# Designing a nanobody against a Bacteroidales lipocalin-like protein

## The starting design

The starting design is a nanobody modelled against a lipocalin-like domain-containing protein from Bacteroidales. All structures and binding effects here are computed predictions, not measurements.

Target sequence: MQYNGTIQYKVLSGGGLDGNGEPIISTVSWSEPIRCLYKTVKHSNTIYQQGKFTDKSYEILIESRDFQADTVKLTNDRTQFLGEFEVQDIEFVNRSGRVKITV

Starting nanobody: EVQLVESGGGLVQAGGSLGLSCSASGLNRAILVRGWYRQAPGKQREFVARIKLGGGTDYADTVKGRFTISRDNAKNTVYLQMNSLKPEDTAVYYCSSRLGRNLEYWGQGTLVTVSS

Modelled complex:
């Protein structure tokens, strides 16, 4: 697969209660980068102007069947941060062992 | 076709425990949110618990501290462990799975009866 970016998924650690019933502080970390091939998806209601991205969405292909996360951040191959997104769909791509993530 | 099958329902005495499971089959995509709802006779269906793909959980106030939702992603199965059961927990319990933005599936339900 020809890559043009990376994703990192959000990892939650901590939370809950300790042995004394005191809250354990929840922490957020990010996975190691996963190489991906992404493309922009057109929204029916998207008004696209220079410097204004309000309803932008992406389809993101990765070579992993084990992707199991609900939040990702996407960076292109020029190291530009494209955004942090809630995962909307994770489809299994039958021919390649790939997963298509829609954000 | 996507199918959700609940199991584990039955009759249990108040104060007892019961575990429910819900297996999913026919999937062409990951399940984003898995949940349990219940409907007592003459009442509206109400939320019990949910678990998001990233691991976050939510519970109805009436079950917090007594019920635990968990999952086994390799088996496409979600579980509801019910402890300290009360007669008011008597209901048909339904599992749900959201697979996409507007794509949600429901099981047929399993009856839980809690006797005093």
């Amino acid at each position: 697969m020809q890559y043009n970016g990376t994703i990192q998924y959000k990892v939650l650690s901590g939370g809950g209660l300790d042995g004394n019933g005191e809250p354990i502080i929840s922490t957020v970390s990010w996975s190691e980068p996963i190489r991906c091939l992404y493309k922009t998806v057109k929204h029916s209601n998207t008004i696209y102007q220079q410097g204004k991205f309000t309803d932008k969405s992406y389809e993101i292909l990765i070579e992993s069947r084990d992707f199991q996360a609900d939040t990702v951040k996407l960076t292109n191959d020029r190291t530009q941060f494209l955004g942090e997104f809630e995962v909307q769909d994770i489809e299994f791509v039958n021919r390649s062992g790939r997963v298509k993530i829609t954000v | 076709e996507v199918q959700l099958v609940e199991s584990g329902g039955g009759l249990v005495q108040a104060g007892g425990s019961l575990g429910l499971s819900c297996s999913a089959s026919g999937l062409n995509r990951a399940i984003l949110v898995r949940g349990w709802y219940r409907q007592a006779p003459g009442k509206q269906r109400e939320f019990v618990a949910r678990i998001k793909l990233g691991g976050g959980t939510d519970y109805a106030d009436t079950v917090k501290g007594r019920f635990t939702i968990s999952r086994d992603n390799a088996k496409n199965t979600v579980y509801l462990q019910m402890n300290s059961l009360k007669p008011e927990d008597t209901a048909v319990y339904y599992c749900s799975s959201r697979l996409g933005r507007n794509l949600e599936y429901w099981g047929q339900g399993t009856l839980v009866t809690v006797s005093s």

Residues are numbered sequentially along each chain, without an antibody numbering scheme.

CDR1 lies along a target strand, where the binder's N28 and A30 form backbone-to-backbone hydrogen bonds with target F92 and I90. Between them, R29 makes salt bridges to target D89 and E91, while nearby L32 rests against target Q88 and I90. CDR2 meets a target loop: the binder's L53 sits against Q68 and A69, and its G54 backbone bonds to D70.

Each trial mutates the incumbent, the best nanobody so far, and is compared with it.

## Trial 1: N28I/A30S

Both original residues bond to the target strand's backbone, and A30 also nestles against target I90 and F92. The pair is predicted to be strongly unfavorable for binding, and the variant has no reliable pose. A hydroxyl may suit that nonpolar patch poorly, or branched isoleucine may distort the loop.

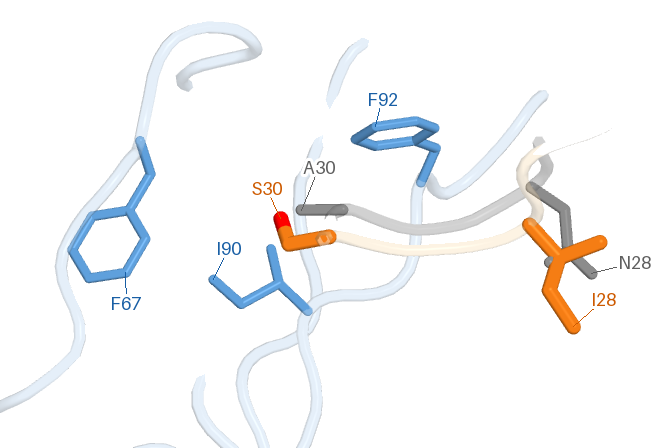
N28I/A30S laid onto the earlier pose near target F67, I90 and F92, with old side chains gray, new ones orange and target residues blue. These views use one predicted model apiece and draw its polar contacts as dashes; the text counts only contacts that most of the models share.

## Trial 2: N28Q/R29S/L32A

These mutations replace N28, bonded to target F92; R29, paired with target D89 and E91; and L32, against target Q88 and I90. The modelled interaction is greatly weakened, with no dependable placement. Losing both positive charge and nonpolar bulk is a plausible cause, though no mutation is isolated.

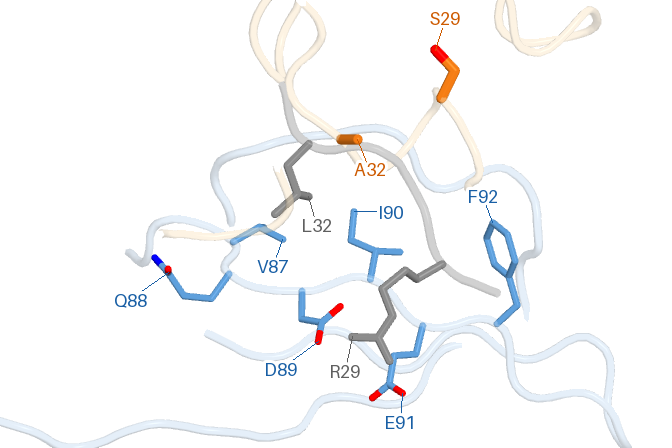
R29S and L32A laid onto the earlier pose beside target Q88, D89, I90 and E91.

## Trial 3: R29W/L32Y

Aromatic residues replace R29, which pairs with the target's acids, and L32, which meets target Q88 and I90. Modelling suggests much poorer binding and yields no convincing complex. Tryptophan cannot form salt bridges, and either ring may crowd the strand.

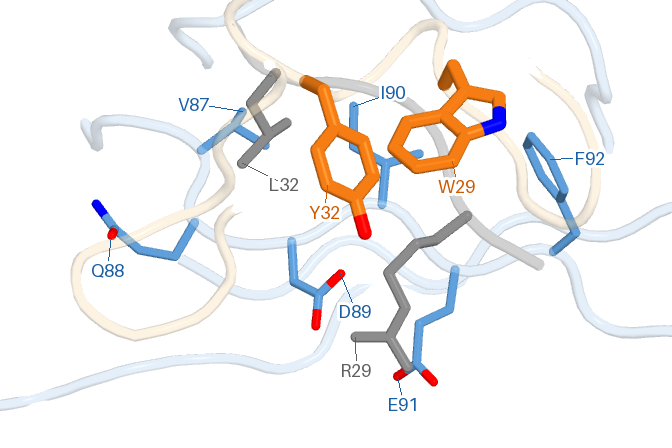
R29W/L32Y laid onto the earlier pose along target V87 to F92.

## Trial 4: R101N

In CDR3, R101 only grazes target Q88. The predicted interface is likely better than the incumbent's, so R101N is carried forward. The asparagine brushes target Q88 and D89, while binder L32 loses its contact with Q88. These changes do not explain the gain.

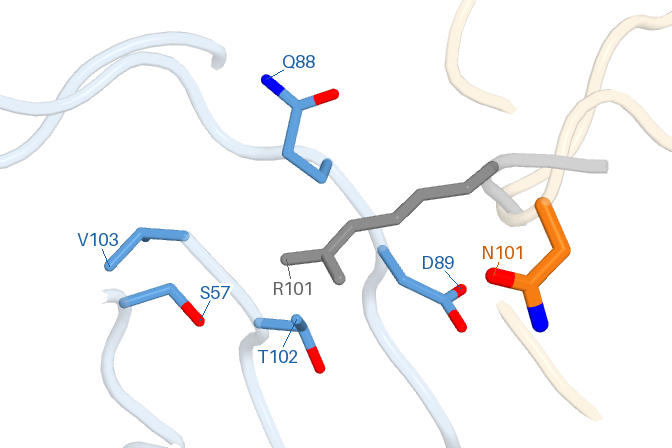
R101N near target Q88, D89 and T102.

## Trial 5: G54S

The backbone of G54 bonds to target D70. With serine here, predicted affinity appears far lower than the incumbent's, and the pose becomes uncertain. Since even this small addition is costly, the loop may need glycine's unusual backbone angles or have no room for a side chain.

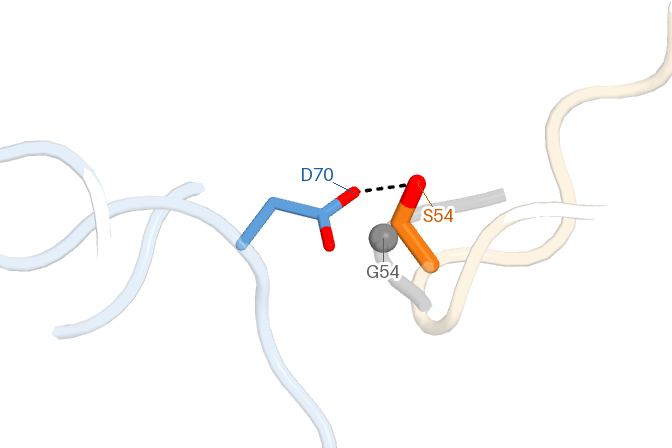
G54S beside target D70.

## Trial 6: N28Q/G54Y

N28 and G54 bond through their backbones to target F92 and D70, respectively. The combination is predicted to be highly unfavorable for binding, leaving no trustworthy pose. This fits a need for glycine at 54, although glutamine may also contribute.

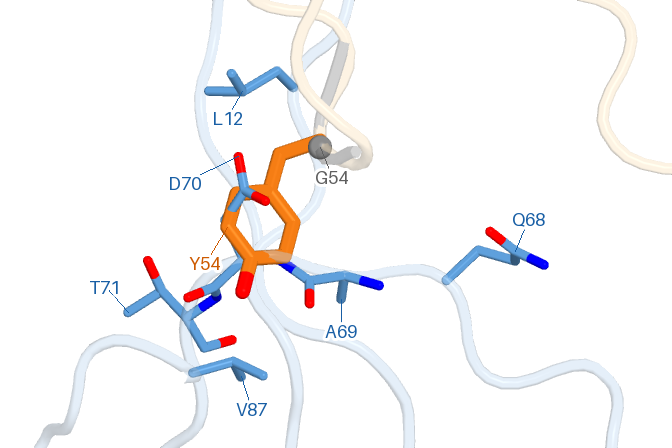
G54Y laid onto the earlier pose near target Q68, A69 and D70.

## Trial 7: R29N

R29, the partner of target D89 and E91, now changes alone. The computed interaction is sharply weakened, and the nanobody has no clear placement. Asparagine is short and neutral, so the likely cause is losing arginine's charge and reach.

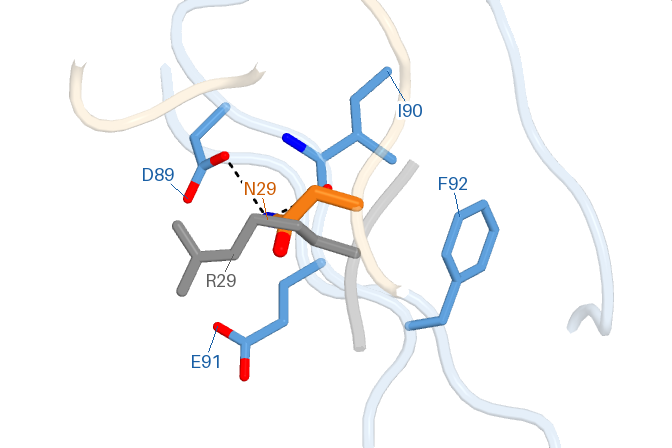
R29N beside target D89, I90, E91 and F92.

## Trial 8: N28D/G56V

N28 bonds to the backbone of target F92, while G56 in CDR2 lightly touches target L12. Modelling suggests better binding, and both mutations join R101N in the incumbent.

Aspartate, shaped much like asparagine, keeps the backbone bond, and valine still only skims L12. Elsewhere, binder K52 settles against target D70 and framework N73 hydrogen-bonds to target Q68, while binder L53 leaves target A69. A small adjustment against the target loop may explain the gain, but neither mutation can be credited alone.

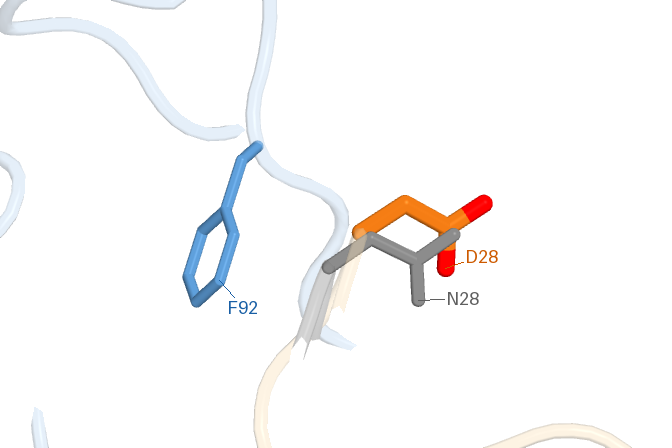
N28D beside target F92.

## Trial 9: L103N

L103 in CDR3 has no persistent target contact. The predicted interface is likely about equal to the incumbent's, and the mutation is not kept. Asparagine also stays clear of the target, which probably explains the indifference.

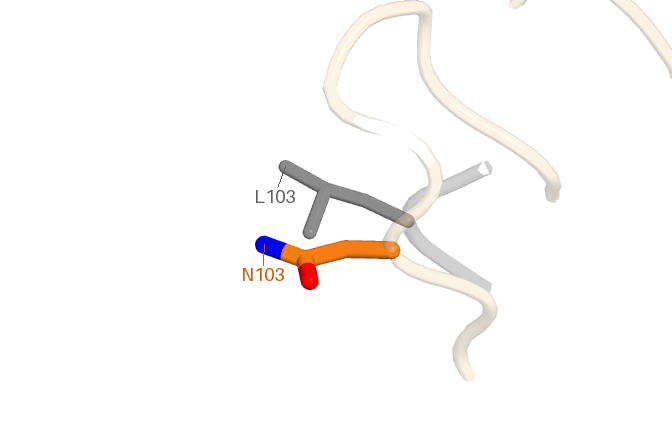
L103N, with no target residue close enough to draw.

## Trial 10: D58Y/N102G/L103N

None of D58 in CDR2 or N102 and L103 in CDR3 steadily contacts the target. Predicted affinity seems about the same, so the incumbent stays. The replacements make no lasting contacts either, suggesting that these positions lie outside the interface.

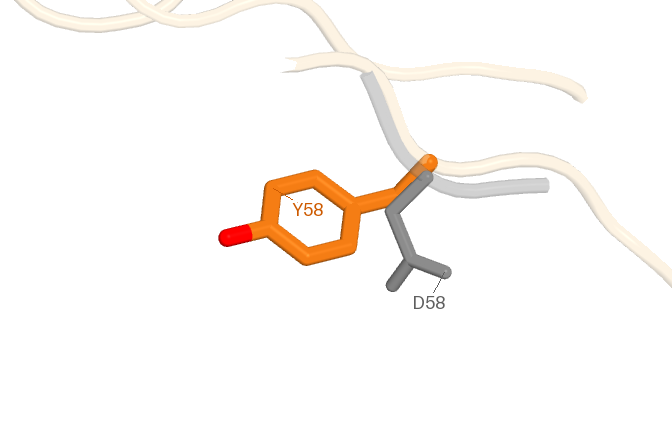
D58Y, with no target residue within drawing range.

## Trial 11: L27P

L27 in CDR1 just brushes target F92. Proline is predicted to be strongly unfavorable for binding. The contact disappears and the pose shifts. Proline restricts the backbone, so it may misalign the neighboring residues that pair with the target strand.

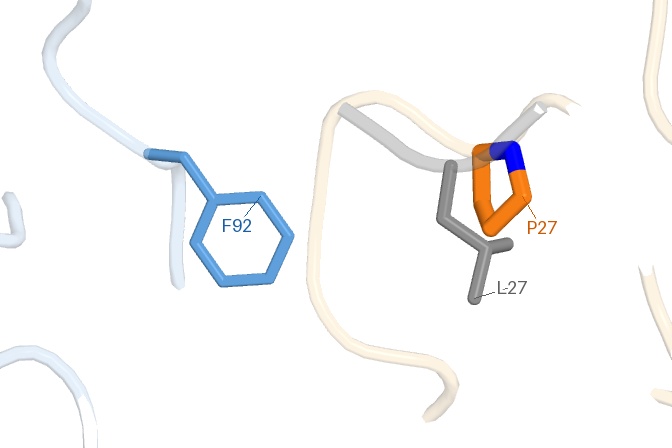
L27P near target F92.

## Trial 12: R34M/N101R/N102G

R34 in CDR1 and N102 make no steady target contact, while N101 skims target Q88 and D89. The modelled interaction is strengthened, and this variant becomes the incumbent, retaining N28D/G56V and undoing R101N.

M34 and G102 remain out of contact, but the restored R101 forms a salt bridge with target D89, which it lacked at the start. Glycine's flexibility next door may help it reach. Arginine's value here seems to depend on its surroundings, and the three mutations' contributions cannot be separated.

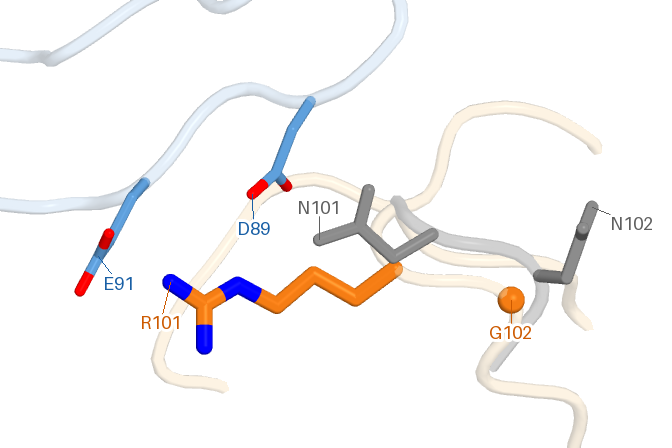
N101R and N102G near target D89 and E91.

## Trial 13: L27V/R29Y/L53I

L27 grazes target F92, R29 pairs with target D89 and E91, and L53 rests on target Q68 while its backbone now bonds to D70. Modelling suggests far poorer binding, without a credible pose. Losing R29 could suffice, so this says little about the two conservative swaps.

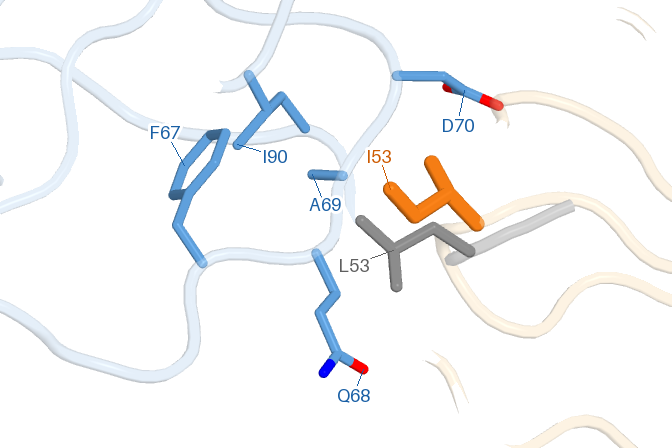
L53I near target Q68, A69, D70 and I90.

## Trial 14: R29N/G55S/V56L

R29 holds its salt bridges to target D89 and E91, G55 skims target D70, and V56 skims target L12 and D70. The predicted interface is likely much worse than the incumbent's.

This time a pose survives: N29 hydrogen-bonds to target D89 and lies against E91, S55 still grazes D70, and L56 makes firmer contact with L12. Neutral contacts apparently cannot replace the salt bridges, though the CDR2 mutations may carry costs too.

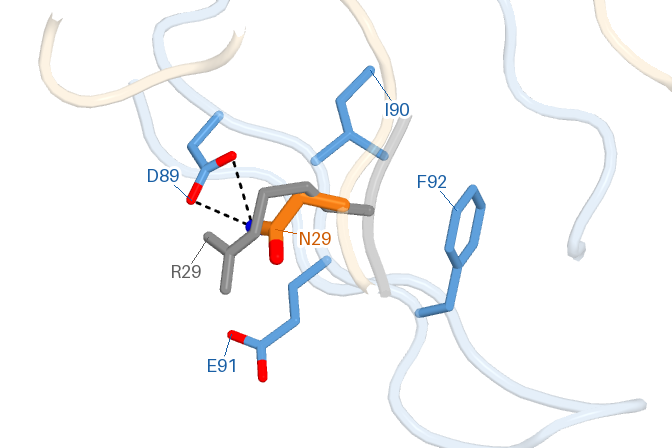
R29N facing target D89 and E91.

## Trial 15: L53K

L53 lies against target Q68, with its backbone bonded to D70. Predicted affinity appears far lower with lysine, and no reliable pose emerges. Despite the nearby acid, this spot probably favors leucine's compact, nonpolar shape over a long, charged chain.

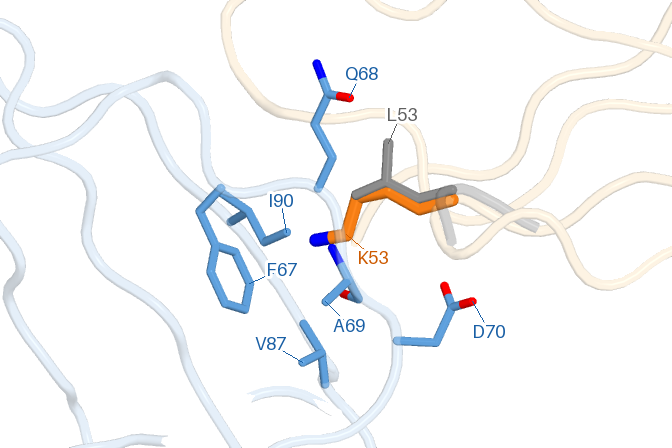
L53K laid onto the earlier pose near target F67, Q68, D70 and I90.

## Trial 16: L53Y/V56R/G100Y

L53 contacts target Q68 and D70, V56 brushes target L12 and D70, and G100 in CDR3 brushes target Q88 and D89. The set is predicted to be very unfavorable for binding, with the placement unresolved. All three mutations add bulk near the target, so crowding is plausible.

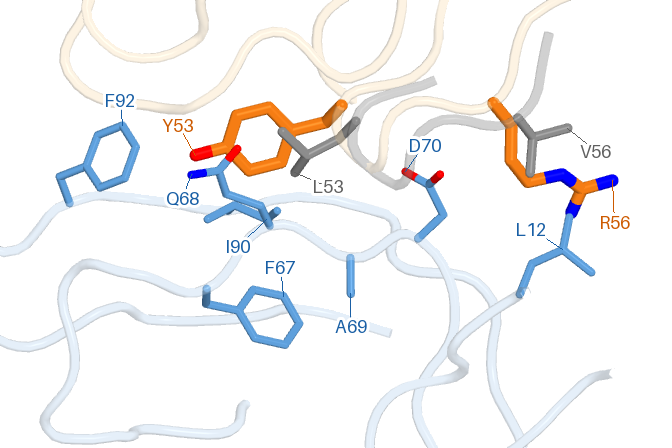
L53Y and V56R near target L12, Q68, D70 and I90.

## Trial 17: R29F/G54M

R29 pairs with target D89 and E91, and G54 bonds to target D70. The computed interaction is severely weakened, with no dependable pose. Both positions have already proved sensitive to single mutations, so either change could account for this.

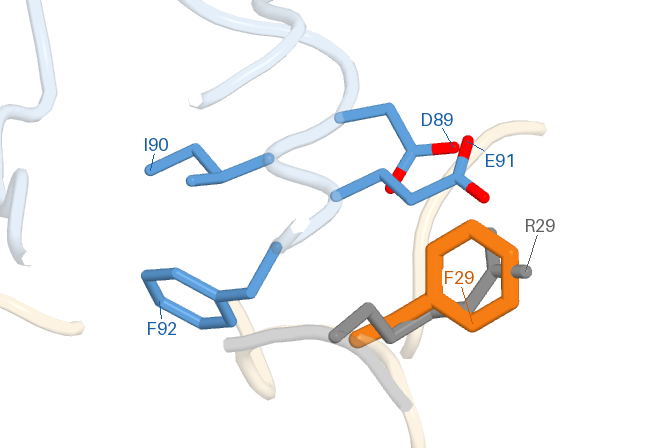
R29F beside target D89, E91 and F92.

## Trial 18: D28V/L53D

D28 bonds to the backbone of target F92, and L53 contacts target Q68 and D70. Modelling suggests much poorer binding and gives no convincing arrangement. Aspartate at 53 may be repelled by target D70, while branched valine at 28 may disturb CDR1.

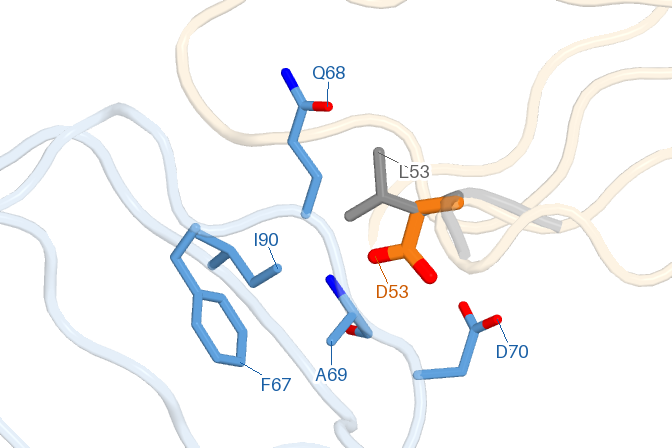
L53D laid onto the earlier pose near target Q68, A69 and D70.

## The resulting design

The best design comes from trial 12 and differs from the start by N28D/R34M/G56V/N102G. It is predicted to bind far better than the starting nanobody, with moderate confidence in the modelled interface.

Final nanobody: EVQLVESGGGLVQAGGSLGLSCSASGLDRAILVMGWYRQAPGKQREFVARIKLGGVTDYADTVKGRFTISRDNAKNTVYLQMNSLKPEDTAVYYCSSRLGRGLEYWGQGTLVTVSS

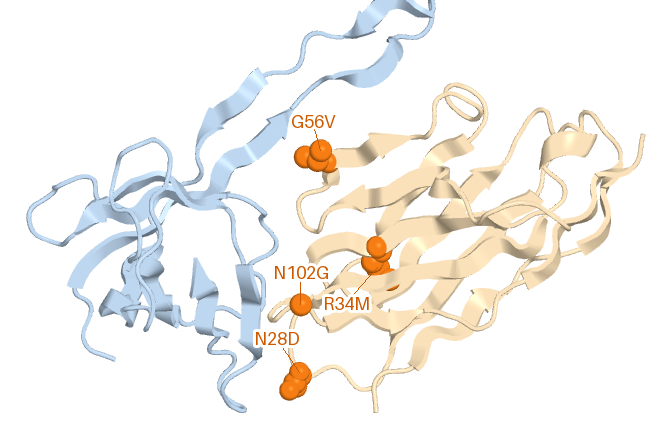
The whole final complex, with the target pale blue, the binder pale orange and side chains that differ from the start as orange spheres.

## What this target wants from a binder

The predictions favor a CDR1 that pairs backbones with target I90 and F92, using aspartate or asparagine at binder position 28 and alanine at 30. Nonpolar L32 covers target Q88 and I90, although its replacements, like that of A30, are never tested alone. The acidic target residues D89 and E91 favor arginine at binder position 29, and R101 can add a salt bridge to D89 in suitable surroundings.

Against the target loop from Q68 to D70, the predictions favor leucine at binder position 53 and glycine at 54, with binder K52 and N73 in support. Binder positions 58, 102 and 103 appear tolerant. The changes to avoid are removing R29, placing proline at 27, putting a charge at 53 and adding a side chain at 54.